Substitutions in a minibinder against UPF0235 protein H0X00_16105 from Sporichthya sp.

Target sequence: MRVAIRVRPGSTRARVGGVHAEALVVQVSERAVDGKATEAALRALAAAFGVPRREIRLVSDPTSRNKVVAVTGDPVAL

Starting binder, 72 residues: SREALREAAAFLDGLIVILRGEYRRGELSRRKRREGIALKHRFKRTFKRQGVYDDEVDRKVREIISILRAPN

Predicted starting complex, target first:
């Protein structure tokens, strides 16, 4: 299932919730450096959905704060 | 804990808003509906194990399923 997310780095703690411009807000404490905020966001999503991290895949531009992720059941999984 | 319950509720509320918007815009595909229903079984089980599955959380999970099953 694909979900649009908005990553907000440098927050005081990790949280998943709230909506910004039709995207699920993901707050993380990591800075937007070397993909650290992105990885933290994917881990926070995995925890929120109750699935292993490997079932969350980034399917959009890795450099944007506005991301699309695939949660469980990659459409092209082999 | 009450904080864990608030976090689960906030997450589910965010999903509800997203899915309602997609449904109203005709952007909620049959595939995404099927995948969302399957995924619900997983996060419902996780919330129950964590002790964060009260009546309020149950109502939000049921709302998500209602959206995923709504007619096209």
């Amino acid at each position: 299932m694909r979900v649009a997310i908005r990553v907000r780095p440098g927050s005081t703690r990790a949280r998943v919730g709230g909506v910004h411009a039709e995207a699920l807000v993901v707050q993380v404490s990591e800075r937007a450096v070397d993909g650290k905020a992105t990885e933290a966001a994917l881990r926070a999503l995995a925890a929120a959905f109750g699935v292993p991290r490997r079932e969350i895949r980034l399917v959009s531009d890795p450099t944007s704060r506005n991301k699309v992720v695939a949660v469980t059941g990659d459409p092209v999984a082999l | 804990s009450r904080e864990a319950l608030r976090e689960a509720a906030a997450f589910l509320d965010g999903l509800i808003v997203i899915l309602r918007g997609e449904y109203r815009r005709g952007e909620l595909s049959r595939r995404k509906r099927r995948e969302g229903i399957a995924l619900k079984h997983r996060f419902k089980r996780t919330f129950k194990r964590q002790g964060v599955y009260d009546d309020e959380v149950d109502r939000k999970v049921r709302e998500i399923i209602s959206i995923l099953r709504a007619p096209n």

The binder met the target with two helices. On helix 1, Phe11, Leu15, Val17 and Ile18 covered a nonpolar patch formed by target Val16, Val19, Ala23, Leu24, Ala48 and Phe49, flanked by salt bridges to target Arg13 and Glu22. Helix 2 ran from target Met1 past Phe49 to Glu55. All structures and binding outcomes here were computed, not measured.

The first mutant had phenylalanine in place of Glu35, on helix 2. Benchmarked against the starting design, it ranked lower for predicted binding. The glutamate had rested on target Met1 and hydrogen-bonded to its backbone. The ring lost that bond and reached target Val71, Thr72 and Gly73, while binder Leu39 lost contact with Val71, suggesting that the added bulk crowded a neighbor.

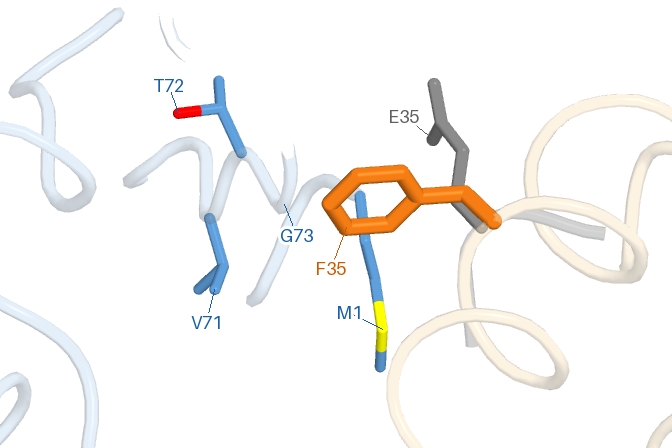
Phenylalanine in place of Glu35 near target Met1, Val71, Thr72 and Gly73, with the old side chain gray, the new one orange and target residues blue. Dashes in these pictures mark polar contacts in a single prediction; only those that persist from model to model count as bonds in the text.

Introducing tryptophan in place of Gly14, on helix 1, and glutamine in place of Arg42 greatly decreased predicted affinity. Gly14 had just grazed target Val19 and Leu24, while Arg42 had lain against target Val51 and paired with Glu55. The mutant could not be placed reliably on the target. Tryptophan may have been too large for the space over the glycine, though its effect was not isolated.

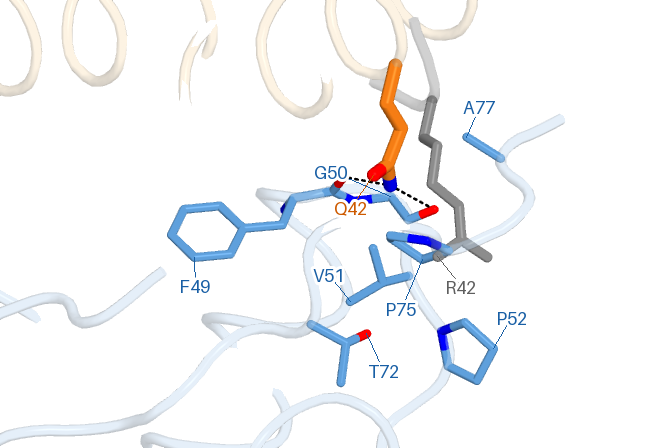
Glutamine in place of Arg42 near target Gly50, Val51 and Pro52.

Once tyrosine was put in place of Phe11 and lysine in place of Gly14, the modelled interaction weakened sharply. Phe11 had nestled among target Val16, Leu24, Ala48 and Phe49, but the mutant had no dependable binding position. Burying a hydroxyl there, or forcing a long charged chain into position 14, could each have been costly.

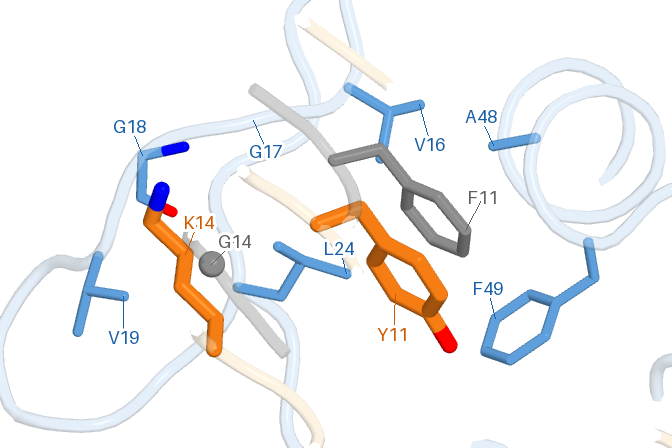
Tyrosine in place of Phe11 and lysine in place of Gly14 near target Val16, Val19, Leu24 and Phe49.

The binder with aspartate in place of Ala10 and glutamate in place of Gln50 was expected to bind more avidly than the starting design. Ala10 had only brushed target Val16, Gly17 and Gly18, whereas aspartate formed a salt bridge with target Arg15. Position 50, on helix 2, made no lasting target contact in either form. Since they arrived together, neither substitution could take the credit. Both were carried forward, and this mutant became the current lead.

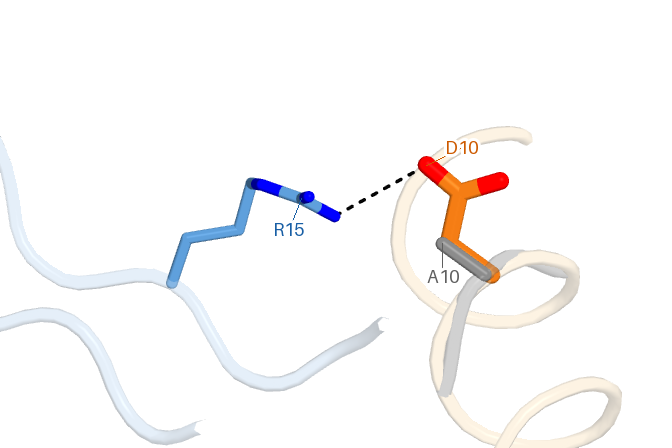
Aspartate in place of Ala10 beside target Arg15.

Benchmarked against the current lead, the mutant with methionine in place of Lys40 ranked higher for predicted binding. Neither side chain made steady contact with the target, although further along helix 2, Phe47 replaced Thr46 against target Gly50. The helix may have settled differently, but the contacts did not clearly explain the gain. Met40 joined Asp10 and Glu50 in the current lead.

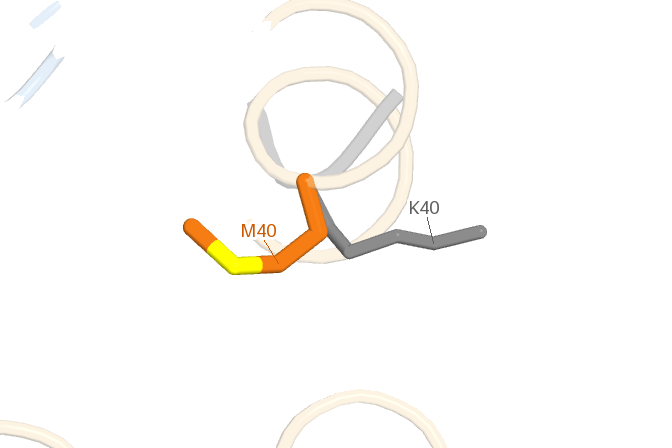
Methionine in place of Lys40, with no target residue close enough to draw.

Introducing histidine in place of Phe11 and arginine in place of Lys32 greatly decreased predicted affinity. The binder shifted, and His11 left the nonpolar patch for target Leu78. Lys32 had lain on target Met1 and hydrogen-bonded to the Arg2 backbone, but Arg32 only skimmed target Asp74. Binder Glu35 also lost its bond to Met1. A polar ring plausibly made a poor anchor in the patch.

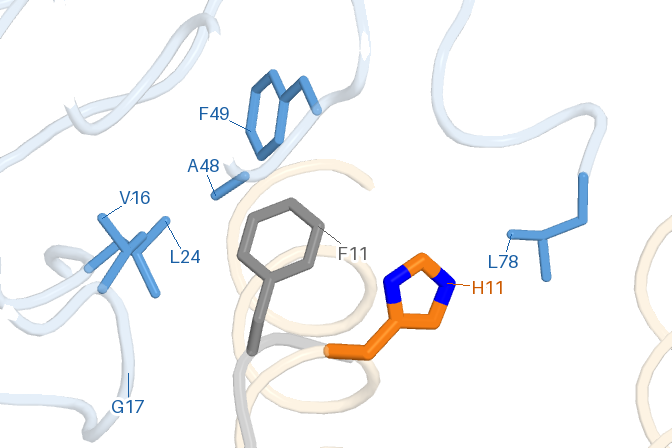
Histidine in place of Phe11, with target Val16, Leu24, Phe49 and Leu78.

Once phenylalanine was put in place of Leu15 and tyrosine in place of Phe43, the modelled interaction persisted essentially unaltered. Both positions still pressed against target Phe49, and Phe15 also reached target Met1. There seemed to be room for larger side chains here, but no advantage in them.

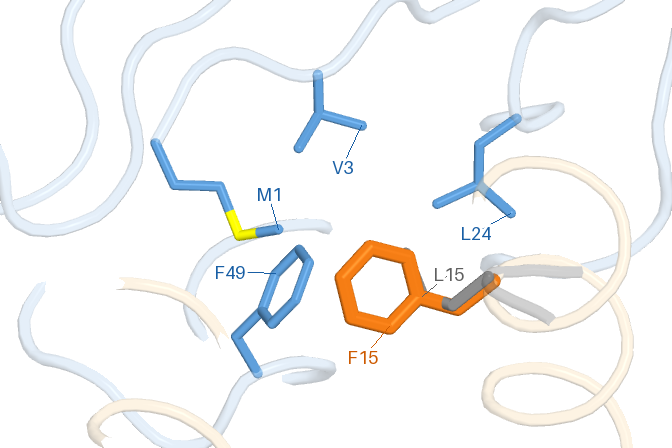
Phenylalanine in place of Leu15 near target Met1, Leu24 and Phe49.

The binder with arginine in place of Glu7 and leucine in place of Glu35 was expected to bind about as avidly as the current lead. Position 7 lost its salt bridge to target Arg13, and Leu35 stayed against target Met1 without the hydrogen bond. Neither polar contact appeared essential.

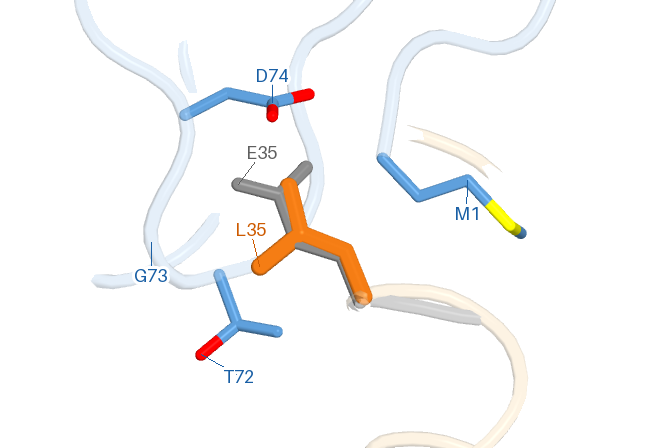
Leucine in place of Glu35 near target Met1, Thr72 and Gly73.

Against the current lead, the mutant with glutamate in place of Asp10 and alanine in place of Glu35 ranked about equally for predicted binding. The longer acid kept the salt bridge to target Arg15 and added contact with Gly17. Even the small alanine still reached target Met1.

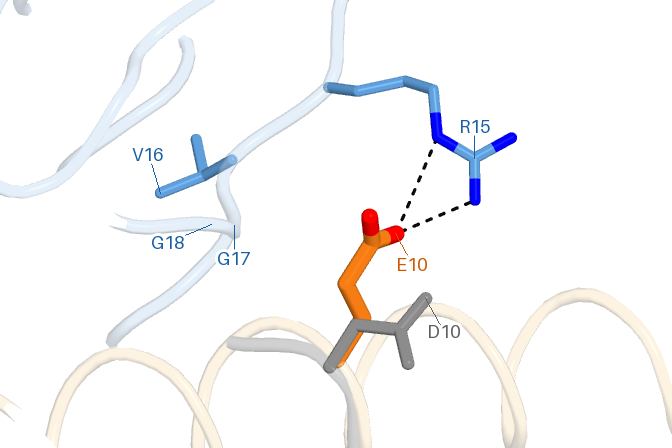
Glutamate in place of Asp10 near target Arg15 and Gly17.

Introducing asparagine in place of Arg42 left predicted affinity about unchanged. The salt bridge to target Glu55 gave way to a hydrogen bond with the target Gly50 backbone, while binder Leu39 and Thr46 gained contacts with target Gly73 and Gly50, respectively. These may have offset the lost charge pair.

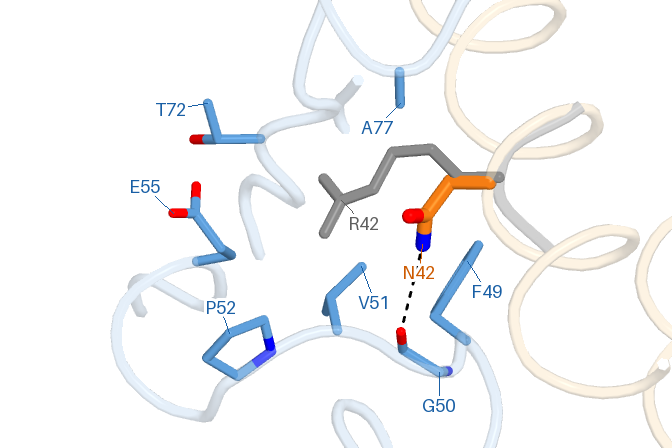
Asparagine in place of Arg42 near target Gly50 and Glu55.

Once threonine was put in place of Glu7, the modelled interaction remained much as before. The short, neutral side chain gave up the salt bridge to target Arg13 and found no other partner. That bridge apparently added little, as is common for charge pairs exposed to water.

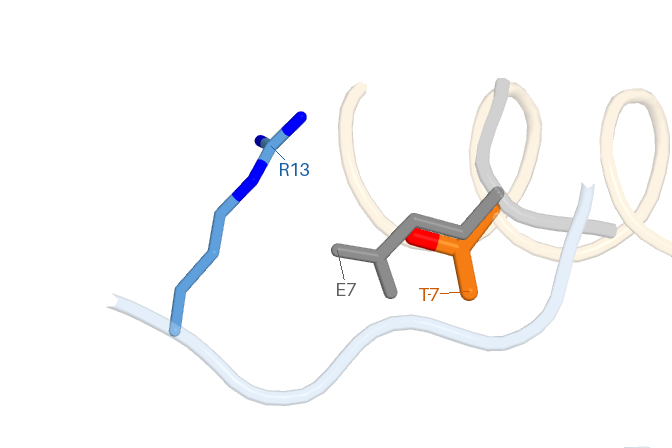
Threonine in place of Glu7 near target Arg13.

The binder with phenylalanine in place of Gly14 and valine in place of Phe43 was expected to bind far less avidly than the current lead. No trustworthy arrangement of the complex emerged. Valine may have covered target Phe49 poorly, but this mutant shared a feature with the earlier ones that could not be placed: a large side chain at position 14, facing target Val19 and Leu24.

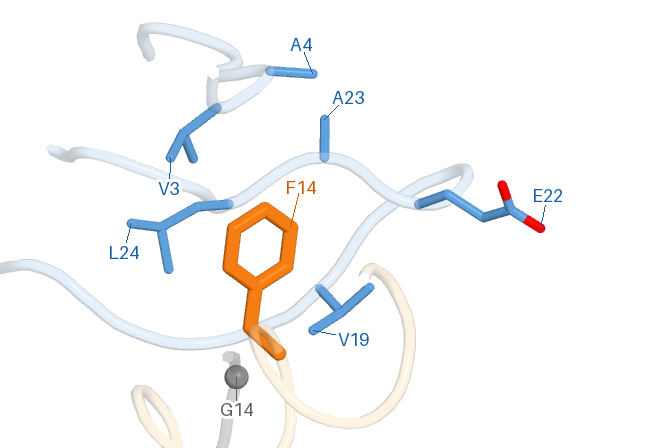
Phenylalanine in place of Gly14 near target Val19, Ala23 and Leu24.

Benchmarked against the current lead, the mutant with glutamate in place of Asp10 and histidine in place of Phe47 ranked about equally for predicted binding. Glu10 again paired with target Arg15. His47 made only glancing contact from target Ala47 to Gly50, but binder Thr46 returned to Gly50 with a backbone hydrogen bond, and binder Arg42 regained target Val51, perhaps compensating.

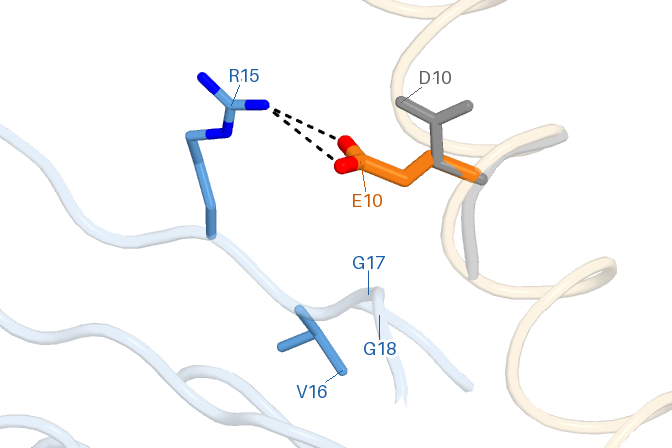
Glutamate in place of Asp10 beside target Arg15, Val16 and Gly17.

Introducing arginine in place of Asp10 and glutamate in place of Arg30 left predicted affinity about unchanged. Arg10 lay against target Arg15 and Gly17, turning a salt bridge into a meeting of like charges, and binder Glu7 lost its bridge to target Arg13. Position 30, on helix 2, had no steady target partner either way. This tolerance cast doubt on the Asp10 bridge as the source of the earlier gain.

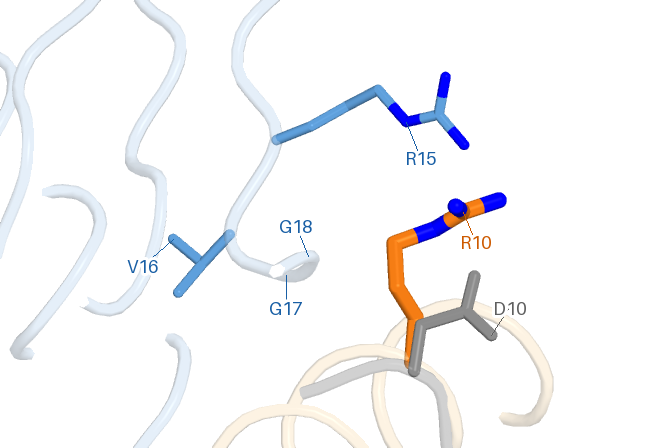
Arginine in place of Asp10 near target Arg15 and Gly17.

Once arginine was put in place of Glu3 and lysine in place of Arg42, the modelled interaction stayed about the same. Arg3 brought positive charge close to target Arg13, where glutamate had formed a salt bridge. Lys42 preserved the pairing with target Glu55 and touched Val51, and binder Thr46 regained target Gly50. The flexible arginines may have been solvated well enough to soften their repulsion.

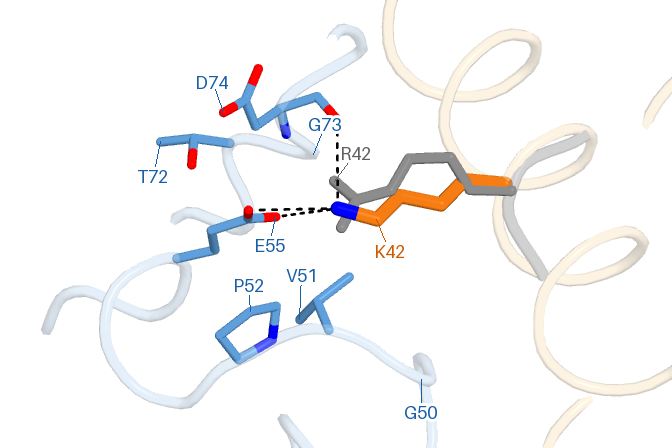
Lysine in place of Arg42 near target Val51 and Glu55.

The binder with glycine in place of Glu35 was expected to bind about as avidly as the current lead. The hydrogen bond to target Met1 vanished, and hardly any contact remained. The earlier setback with phenylalanine therefore seemed to reflect its bulk more than the missing glutamate.

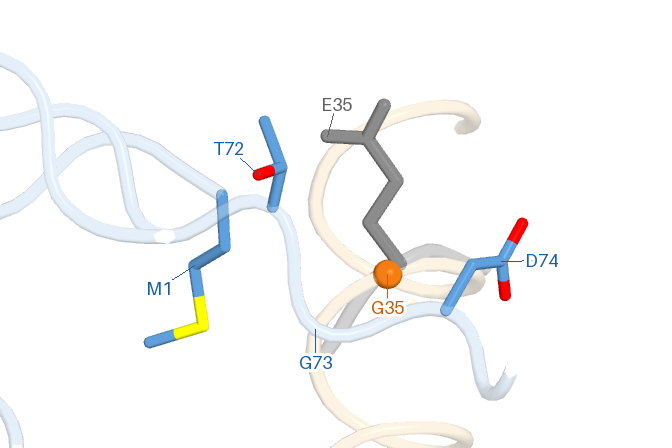
Glycine in place of Glu35 near target Met1.

Against the current lead, the mutant with arginine in place of Lys32 and leucine in place of Phe43 ranked about equally for predicted binding. Arg32 reproduced the contacts with target Met1 and Arg2, and Leu43 still met target Phe49. Binder Arg42 gained target Val51, while binder Ile18 and Phe47 lost target Ala23 and Gly50, respectively. That Arg32 was tolerated here pointed to His11 as the likelier cause of the earlier shift.

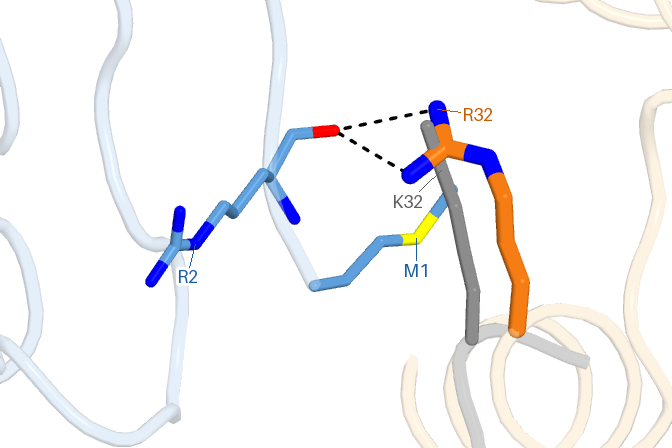
Arginine in place of Lys32 beside target Met1 and Arg2.

Introducing leucine in place of Val17 left predicted affinity about unchanged. Both nonpolar side chains leaned on target Val19, and the extra carbon found no new partner.

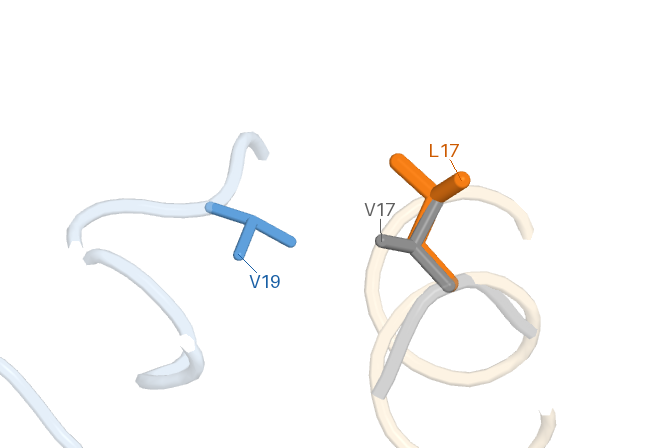
Leucine in place of Val17 beside target Val19.

Once tyrosine was put in place of Glu3, the modelled interaction persisted largely unaltered. A hydrogen bond to target Arg13 replaced the salt bridge, again suggesting that this end of helix 1 did not need an acid.

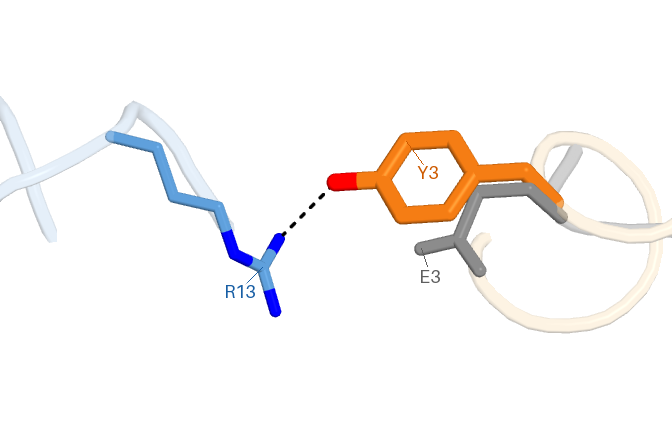
Tyrosine in place of Glu3 beside target Arg13.

The best design overall carried Asp10, Met40 and Glu50. It ranked far above the start for predicted binding, and its interface was modelled with confidence.

Final binder: SREALREAADFLDGLIVILRGEYRRGELSRRKRREGIALMHRFKRTFKREGVYDDEVDRKVREIISILRAPN

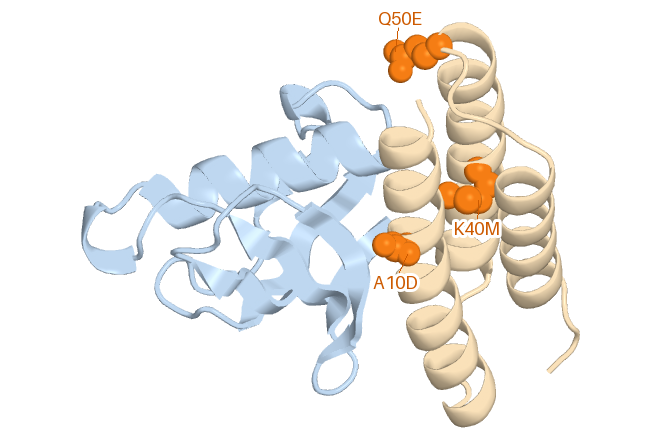
The final complex, with the target pale blue, the binder pale orange and side chains that differ from the start as orange spheres.

Overall, the predictions favored a nonpolar core: binder Phe11 among target Val16, Leu24, Ala48 and Phe49, supported by Val17 and Ile18 on target Val19 and by Leu15, Leu39 and Phe43 on target Phe49. Binder positions 15, 17 and 43 accepted other sizeable, largely nonpolar side chains, and either lysine or arginine at position 32 held the target's N-terminus. The predictions also favored methionine at position 40 and the combination of Asp10 and Glu50, for reasons the contacts left unsettled, while the salt bridges from positions 3, 7, 10 and 42 appeared replaceable. They disfavored phenylalanine at position 35, and they most strongly disfavored designs with a more polar ring at position 11 or a large side chain in place of Gly14, although those substitutions were only ever tested in pairs.